User: My target is a 2'-5' RNA ligase family protein from Rothia. What is the site like, and how does my 79-residue minibinder sit on it?

Target sequence: MASSPTIDPDRRYLSIVAEVPAMVSARLVSWRASQGLVGPVAESCHITILISEDTGGDPLRSIEQAVTGIGPVQVGLGPAATFEPVTPVTYLPVVAGADRLTLIHVACQKAVGESVSPFPYEPHLTLANHAPAPSLAASLRDFATLPPALAHFTMNRLTVYRFSAGSWQQLGTIRL

Starting binder: GPITREELAEMVREAIRTASGFPDFMRKVAAILEEYKERNPDVSDEEALELLQEVIDEAASEAVFGEPMIGGFVDLSFL

Backbone model:
Amino acid sequence: MASSPTIDPDRRYLSIVAEVPAMVSARLVSWRASQGLVGPVAESCHITILISEDTGGDPLRSIEQAVTGIGPVQVGLGPAATFEPVTPVTYLPVVAGADRLTLIHVACQKAVGESVSPFPYEPHLTLANHAPAPSLAASLRDFATLPPALAHFTMNRLTVYRFSAGSWQQLGTIRL
Amino acid sequence: GPITREELAEMVREAIRTASGFPDFMRKVAAILEEYKERNPDVSDEEALELLQEVIDEAASEAVFGEPMIGGFVDLSFL
């Protein structure tokens, strides 16, 4: 059951993510650790902007030029939601700033290629990823109401990754 | 009457076509699961979920889902 992967290890991909501020990330990572959710995945906090096929070139420069002038995004997160029972994943939806994140998504598509996803873009922050049932319940309970500092923040940085040879490698960051 | 496997597959394909994004797709599929269980009371909850997951995997093979997966087809984390 684990992955029916959409990533072909013989293909190359780019991923662009919006980073959350260090204080928001620290709070979420600390909560995950309190639930026994640890490791590199649990230490990552981001909102995916785009995943596309990597066609070469200079993606950092192309993306930087494409997003010039968009500026920082005021992001609002909503109460935790669940993908249960389909997958054991909970997330925080974006309830403010989604239109600006979509503008960045579109700009990145023009710069490096269309999304590999068949769905329209809908930004969110994964909270508990493939977690045990008690942790999923805790996420829904503990994030039914978000503290203001977590619920609203400024997003001003994109990070670009390349998938090659079975792993993601960071190419660089872009300030908005 | 009961929902057949092929009817379930078509419901999932429609959810792929109409979802406003991946989270919306997951909400639609959860609703499909509840309807399937209601219309197929002789099927256990575990059997219904396993069938739905199989149908989603088949539909994903027909559609290009290019997002990186962690531990499952529908995980949208890039990890």

Expert: The site spans strands and neighboring loops. The binder's helix 2 lies against target Phe83, Pro85, Val86, Tyr91, Phe119 and Glu122, a largely nonpolar surface. Helix 3 hydrogen-bonds to the backbone of target Val86, and helix 4 reaches target His124, His130 and Trp168. All structures and binding outcomes here are computed predictions, with nothing measured experimentally.

User: What do the binder mutations p.Phe25Trp, p.Gly71Ile and p.Asp75Thr do together?

Expert: Computed binding goes down. In the starting binder, Phe25 rests on target Phe119, Asp75 hydrogen-bonds to target His130, and loop residue Gly71 has no stable partner. The variant cannot be placed reliably, so its contacts are unknown, and no single mutation can be blamed.

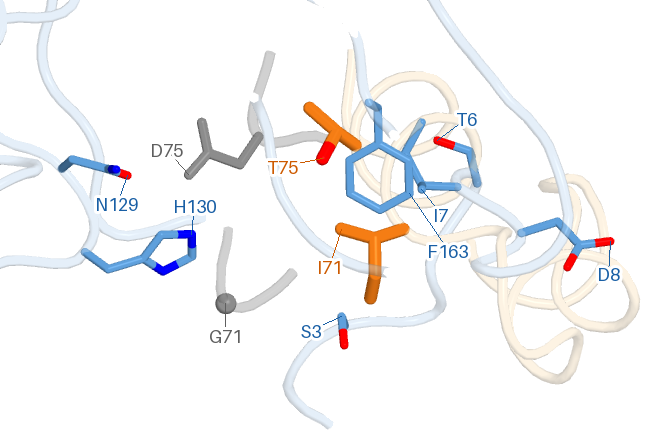
Mutations p.Gly71Ile and p.Asp75Thr on the earlier pose near target Thr6 and His130, with old side chains gray, new ones orange and target residues blue. Each close-up shows one of several predicted models, with close polar atoms joined by dashes; the text follows the consensus of the predictions, so the two can differ.

User: How about p.Phe22Glu, p.Gln53Met and p.Glu67Asn?

Expert: They lower computed binding, and the pose becomes uncertain. Binder Phe22 originally lies against target Phe83 and Phe119, binder Gln53 bonds to the target's Val86 backbone, and binder Glu67 has no lasting contact. Putting a charge between aromatic rings or losing that hydrogen bond could each be costly.

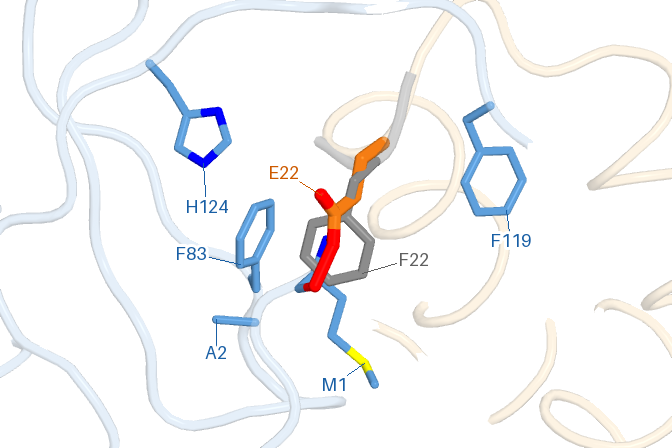
Mutation p.Phe22Glu beside target Phe83, Phe119 and His124.

User: And p.Pro23Asp alone?

Expert: Computed binding falls, with no dependable pose. This helix 2 proline sits against target Phe83, Tyr91, Glu122 and His124. Aspartate probably gives up the ring's packing while bringing a negative charge near that glutamate.

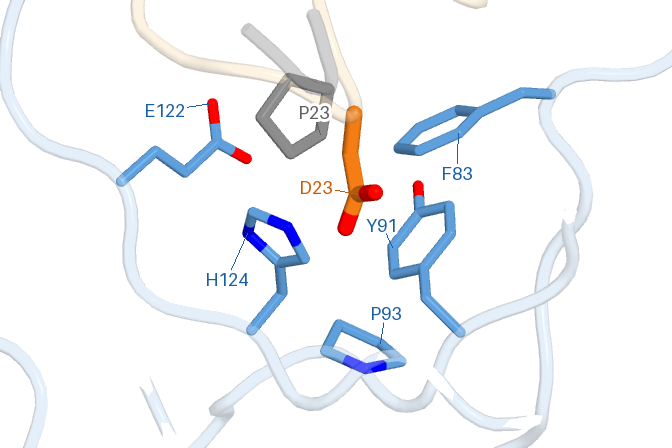
Mutation p.Pro23Asp overlaid on the earlier pose near target Phe83, Tyr91 and Glu122.

User: What happens with p.Gln53Ser, p.Phe65Ile and p.Glu67Phe?

Expert: Computed binding drops, and the new contacts are unresolved. Serine may be too short to keep binder Gln53's bond to the target backbone. However, binder Phe65, which grazes target Val116, and the unengaged loop residue Glu67 also change, so the cause stays open.

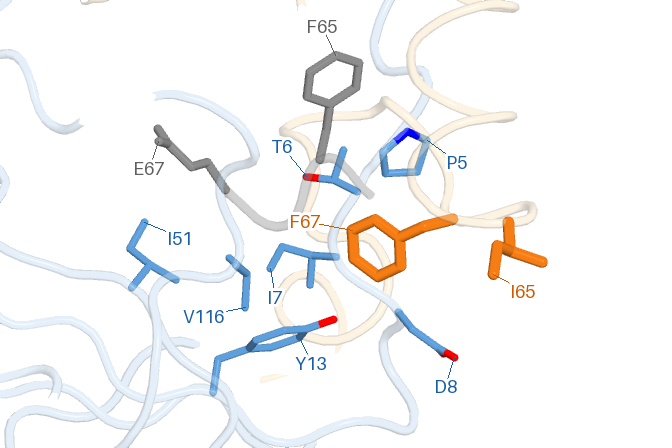
Mutations p.Glu67Phe and p.Phe65Ile on the earlier pose near target Ile7, Tyr13 and Val116.

User: Does p.Leu49Val matter?

Expert: Yes, computed binding goes down and the binder has no clear placement. Leu49, in its helix 3, only brushes target Pro85 and Val86, so contacts hardly explain this. Valine's lower preference for helices might contribute.

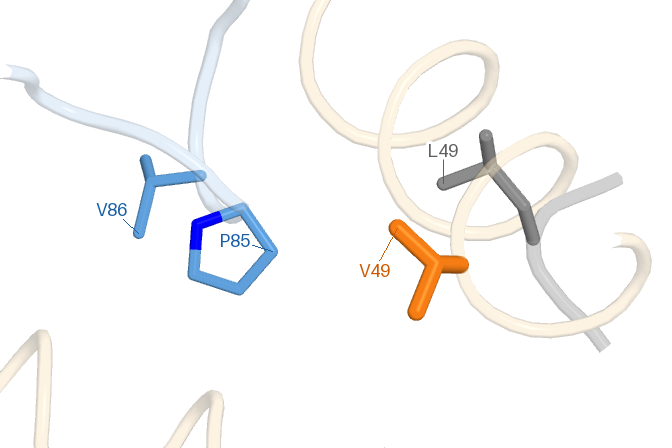
Mutation p.Leu49Val beside target Pro85 and Val86.

User: What about p.Ser77Thr?

Expert: Computed binding stays about level, and the mutation is not kept. In binder helix 4, Ser77 skims target His46 and Asn129, whereas threonine has no consistent partner. The pose shifts, separating binder Pro23 from target His124 and breaking binder Arg27's hydrogen bond to target Tyr91, which suggests both contacts are dispensable.

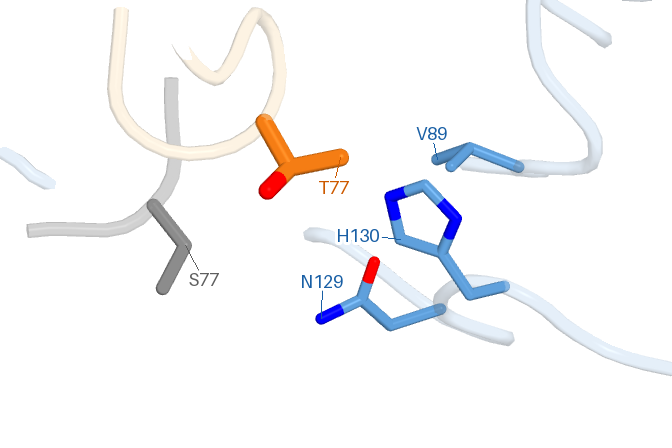
Mutation p.Ser77Thr near target Val89, Asn129 and His130, with the old binder laid onto the new pose.

User: How does p.Phe73Tyr fare?

Expert: Computed binding declines, leaving the start as the best design so far. Binder Phe73, in helix 4, has only a glancing contact with target Thr6, and the variant gives no trustworthy pose. The contacts do not explain why an added hydroxyl hurts.

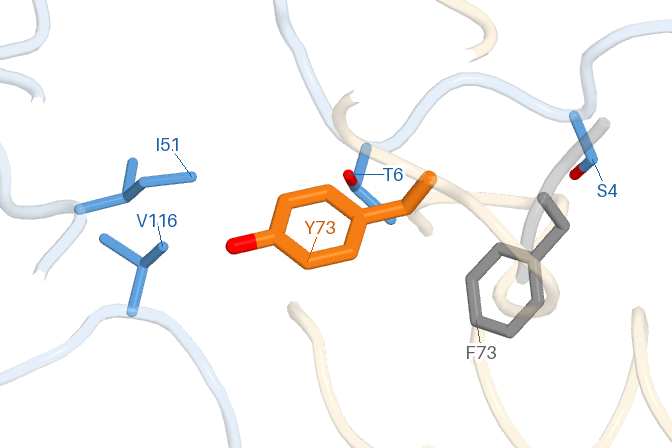
Mutation p.Phe73Tyr on the earlier pose near target Thr6, Ile51 and Val116.

User: What does p.Phe22Leu do?

Expert: Computed binding goes up sharply, making this the best design so far. Leucine keeps the same target partners, Phe83 and Phe119, but the binder shifts. Its Ala30, Leu49 and Val64 now settle on target Pro85, Val86 and Val116, respectively, while its Pro23, Met26 and Arg27 lose their respective contacts with target His124, Thr87 and Tyr91. A smaller nonpolar side chain plausibly fits the two rings better and lets the helices reseat.

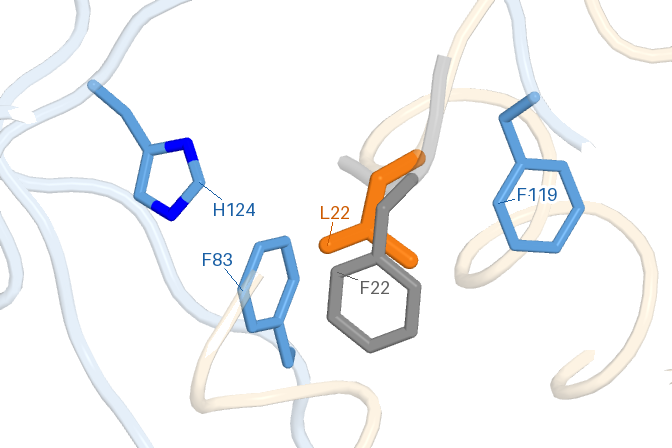
Mutation p.Phe22Leu beside target Phe83, Phe119 and His124.

User: With that carried forward, what about p.Ser77Leu?

Expert: Computed binding rises, and this variant becomes the best design so far. The serine by now rests on target Val89; leucine meets target Ser117 instead as the pose moves again. Binder Phe65 trades target Arg11 for target Glu53, binder Asp75 gains a hydrogen bond to target Thr6, and binder Leu76 reaches target Ile7. Binder Leu33 and Leu79 let go of target Pro85 and Ser117, respectively. The benefit may come from this rearrangement as much as from leucine's larger nonpolar surface.

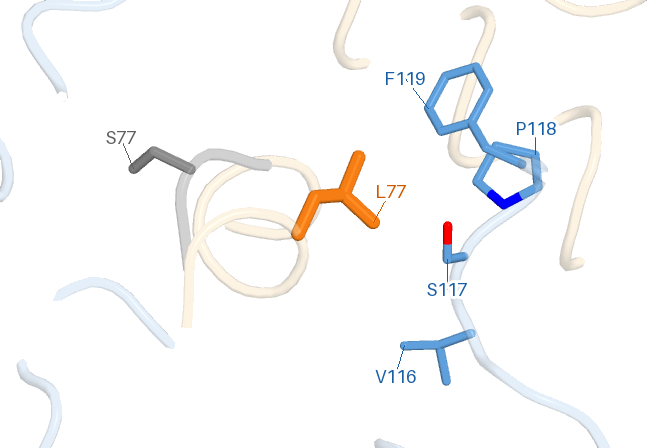
Mutation p.Ser77Leu near target Ser117 and Pro118, with the old binder laid onto the new pose.

User: Keeping both leucines, what comes of p.Phe25Tyr, p.Gln53Ser and p.Ala63Glu?

Expert: Computed binding plunges, and no reliable pose emerges. The variant adds a hydroxyl where binder Phe25 meets target Phe119, shortens the side chain bonding to target Val86, and puts a charge where binder Ala63 grazes target Pro118. Any of these could contribute.

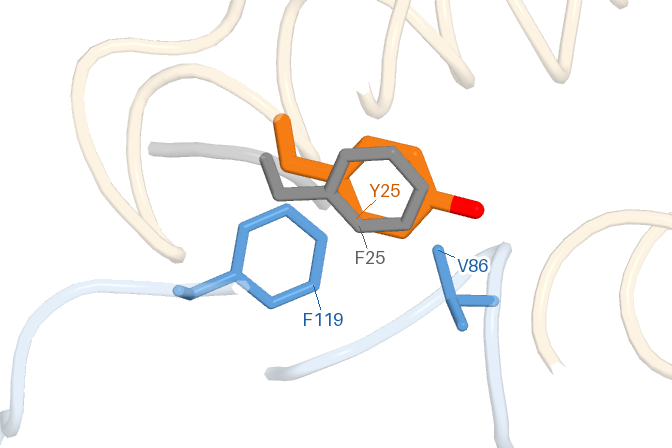
Mutation p.Phe25Tyr beside target Val86 and Phe119.

User: And p.Pro23Arg?

Expert: It takes computed binding down. Proline fits against target Phe83, Tyr91 and Glu122, whereas arginine only skims target Tyr91, Pro93 and Glu122, despite its complementary charge. A new backbone hydrogen bond from binder Leu22 to target Glu122 and binder Leu33's return to target Pro85 apparently fail to compensate.

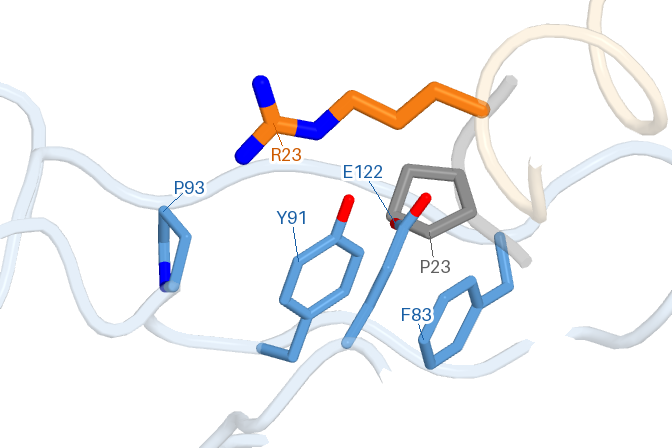
Mutation p.Pro23Arg beside target Phe83, Tyr91, Pro93 and Glu122.

User: What is the effect of p.Ser20Lys?

Expert: Computed binding is essentially unchanged, so the best design so far keeps serine. Either side chain in this binder loop makes only light contact with target Pro120 and Glu122, and lysine forms no salt bridge.

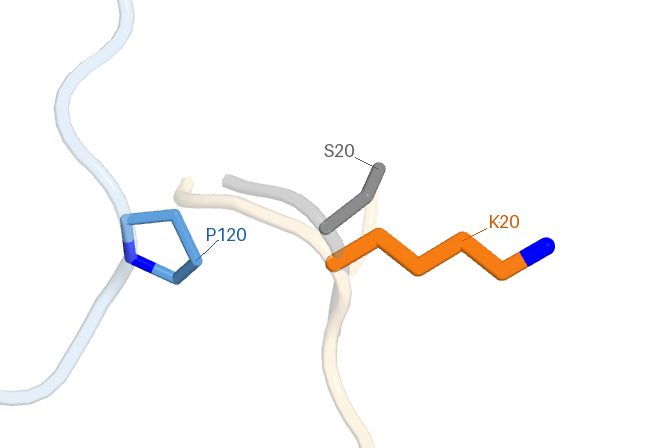
Mutation p.Ser20Lys beside target Pro120.

User: How about p.Pro23Asn?

Expert: Computed binding falls steeply. Asparagine loses target Phe83 and scarcely reaches target Tyr91 and Glu122. Binder Ile16 and Ala19 also leave target Phe119, while contacts around target Pro85 and Val86 reshuffle. With acidic, basic and neutral polar replacements all faring worse, proline's compact, rigid ring seems to be what suits this spot.

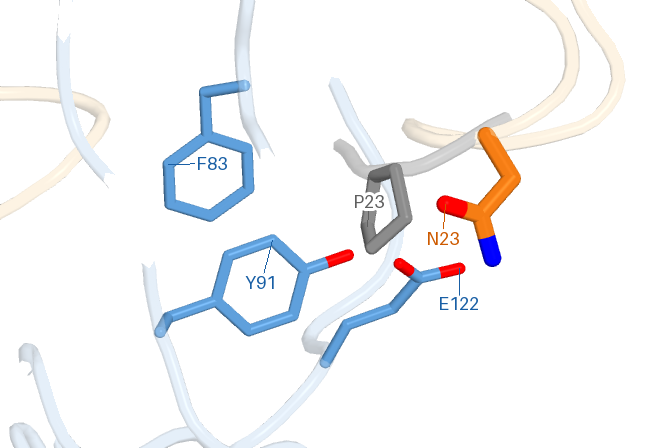
Mutation p.Pro23Asn beside target Phe83, Tyr91 and Glu122.

User: What do p.Phe25Met, p.Val29Ile and p.Leu79Tyr give?

Expert: A large drop in computed binding. Binder positions 25 and 29 keep their target partners, Phe119 and Val86. At the binder's tail, Tyr79 still touches target Met1 but exchanges target Ile51 for His46, and its backbone hydrogen bond moves from target Thr48 to Thr126. Despite some gains elsewhere, binder Ala19 loses target Phe119, and binder Pro23 loses target Phe83 and Glu122. The mutations' effects cannot be separated.

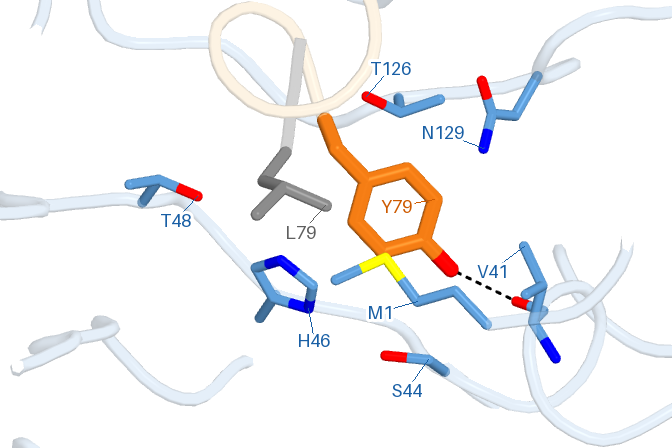
Mutation p.Leu79Tyr beside target Met1, His46, Thr48 and Thr126.

User: What happens with p.Leu22Ser?

Expert: Computed binding goes far down, and the binder cannot be positioned with confidence. Small, polar serine presumably cannot cover target Phe83 and Phe119 as leucine does, so smaller is not always better here.

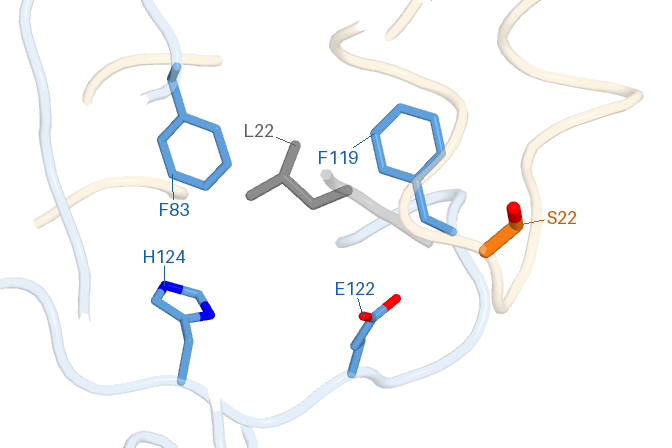
Mutation p.Leu22Ser on the earlier pose near target Phe83 and Phe119.

User: And p.Leu22Tyr, p.Phe25Trp and p.Leu49Phe together?

Expert: They cut computed binding heavily and leave the pose unresolved. All three enlarge binder side chains that already lie against target Phe83, Phe119 or Val86. Crowding is a reasonable guess, though none is tested alone.

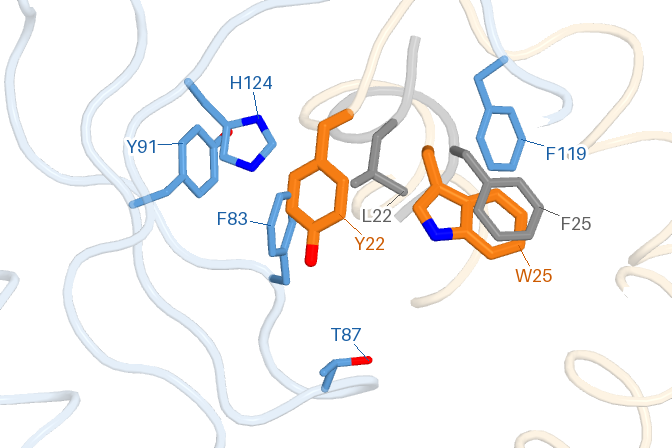
Mutations p.Leu22Tyr and p.Phe25Trp on the earlier pose near target Phe83, Tyr91 and Phe119.

User: What about p.Ser20Lys, p.Val74Leu and p.Phe78Val?

Expert: Computed binding climbs substantially, and all three enter the best design so far. In binder helix 4, Val74 has no regular partner, but the longer Leu74 reaches target Thr87. Binder Val78 gives up phenylalanine's contact with that threonine, keeps target Phe83, and moves its backbone hydrogen bond from target Thr126 to His124. Binder Leu33 also regains target Pro85. Binder Lys20 remains peripheral and makes little difference alone, so the helix 4 pair probably supplies the gain, though neither member can be singled out.

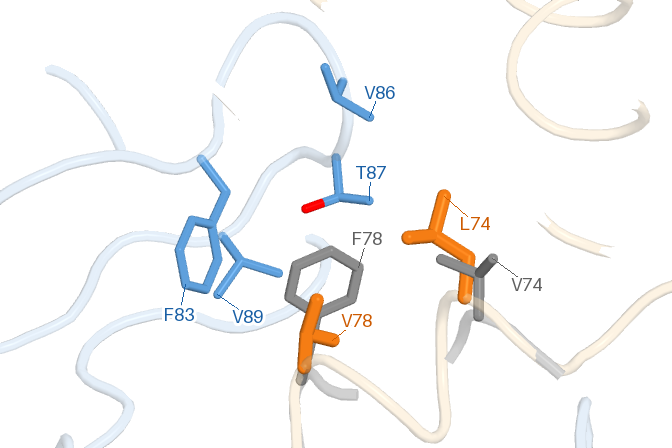
Mutations p.Phe78Val and p.Val74Leu beside target Phe83, Val86 and Thr87.

User: On that background, what does p.Leu76Glu do?

Expert: Computed binding goes down. Binder Leu76 nestles among target Ile7, Tyr13, Ile51 and Val116, and glutamate retains only Ile7. Neighboring binder Asp75 also loses its hydrogen bond to target Thr6. A carboxylate is likely a poor match for this hydrophobic patch, since shedding its water is costly.

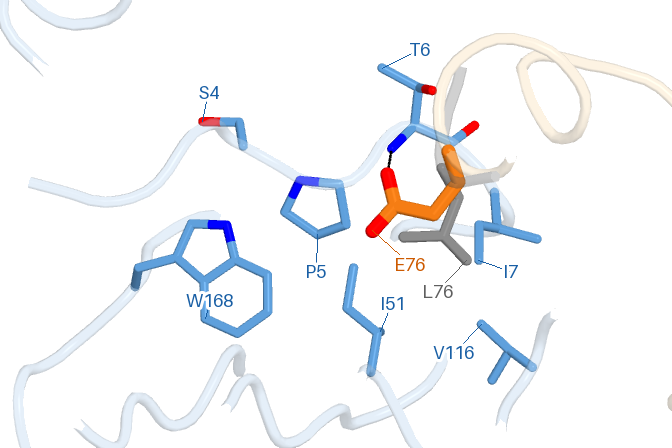
Mutation p.Leu76Glu beside target Thr6, Ile7, Ile51 and Val116.

User: Which design is best overall?

Expert: The one carrying p.Ser20Lys, p.Phe22Leu, p.Val74Leu, p.Ser77Leu and p.Phe78Val. Its computed binding is far above the start's, and its interface is predicted with confidence.

Final binder: GPITREELAEMVREAIRTAKGLPDFMRKVAAILEEYKERNPDVSDEEALELLQEVIDEAASEAVFGEPMIGGFLDLLVL

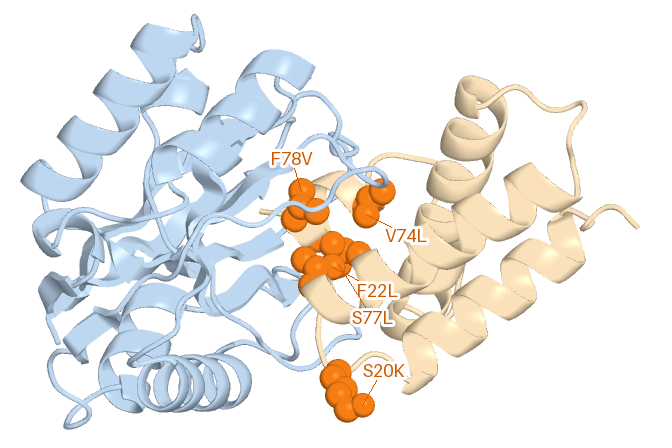
The whole final complex, with the target pale blue, the binder pale orange and side chains that differ from the start as orange spheres.

User: So what does this target want from a binder?

Expert: The predictions favor nonpolar side chains of well-matched size. On binder helix 2, that means leucine at 22 against target Phe83 and Phe119, and proline at 23 against target Phe83, Tyr91 and Glu122. Binder Phe25, Met26, Val29 and Leu49 extend the packing over target Phe119 and Val86. Binder Gln53 adds a hydrogen bond to the target backbone, though its contribution is never isolated.

On binder helix 4, they favor leucine at 76 for the target's patch around Ile51, leucine at 77 beside target Ser117, and leucine at 74 together with valine at 78. Hydrogen bonds run from binder Asp75 to target Thr6 and His130, and from the backbones of binder Val78 and Leu79 to target His124 and Thr48, respectively.

The predictions argue against polar or charged replacements at binder positions 22, 23 and 76, valine at 49 and tyrosine at 73. They also disfavor enlarging 22, 25 and 49 together with bulky aromatics.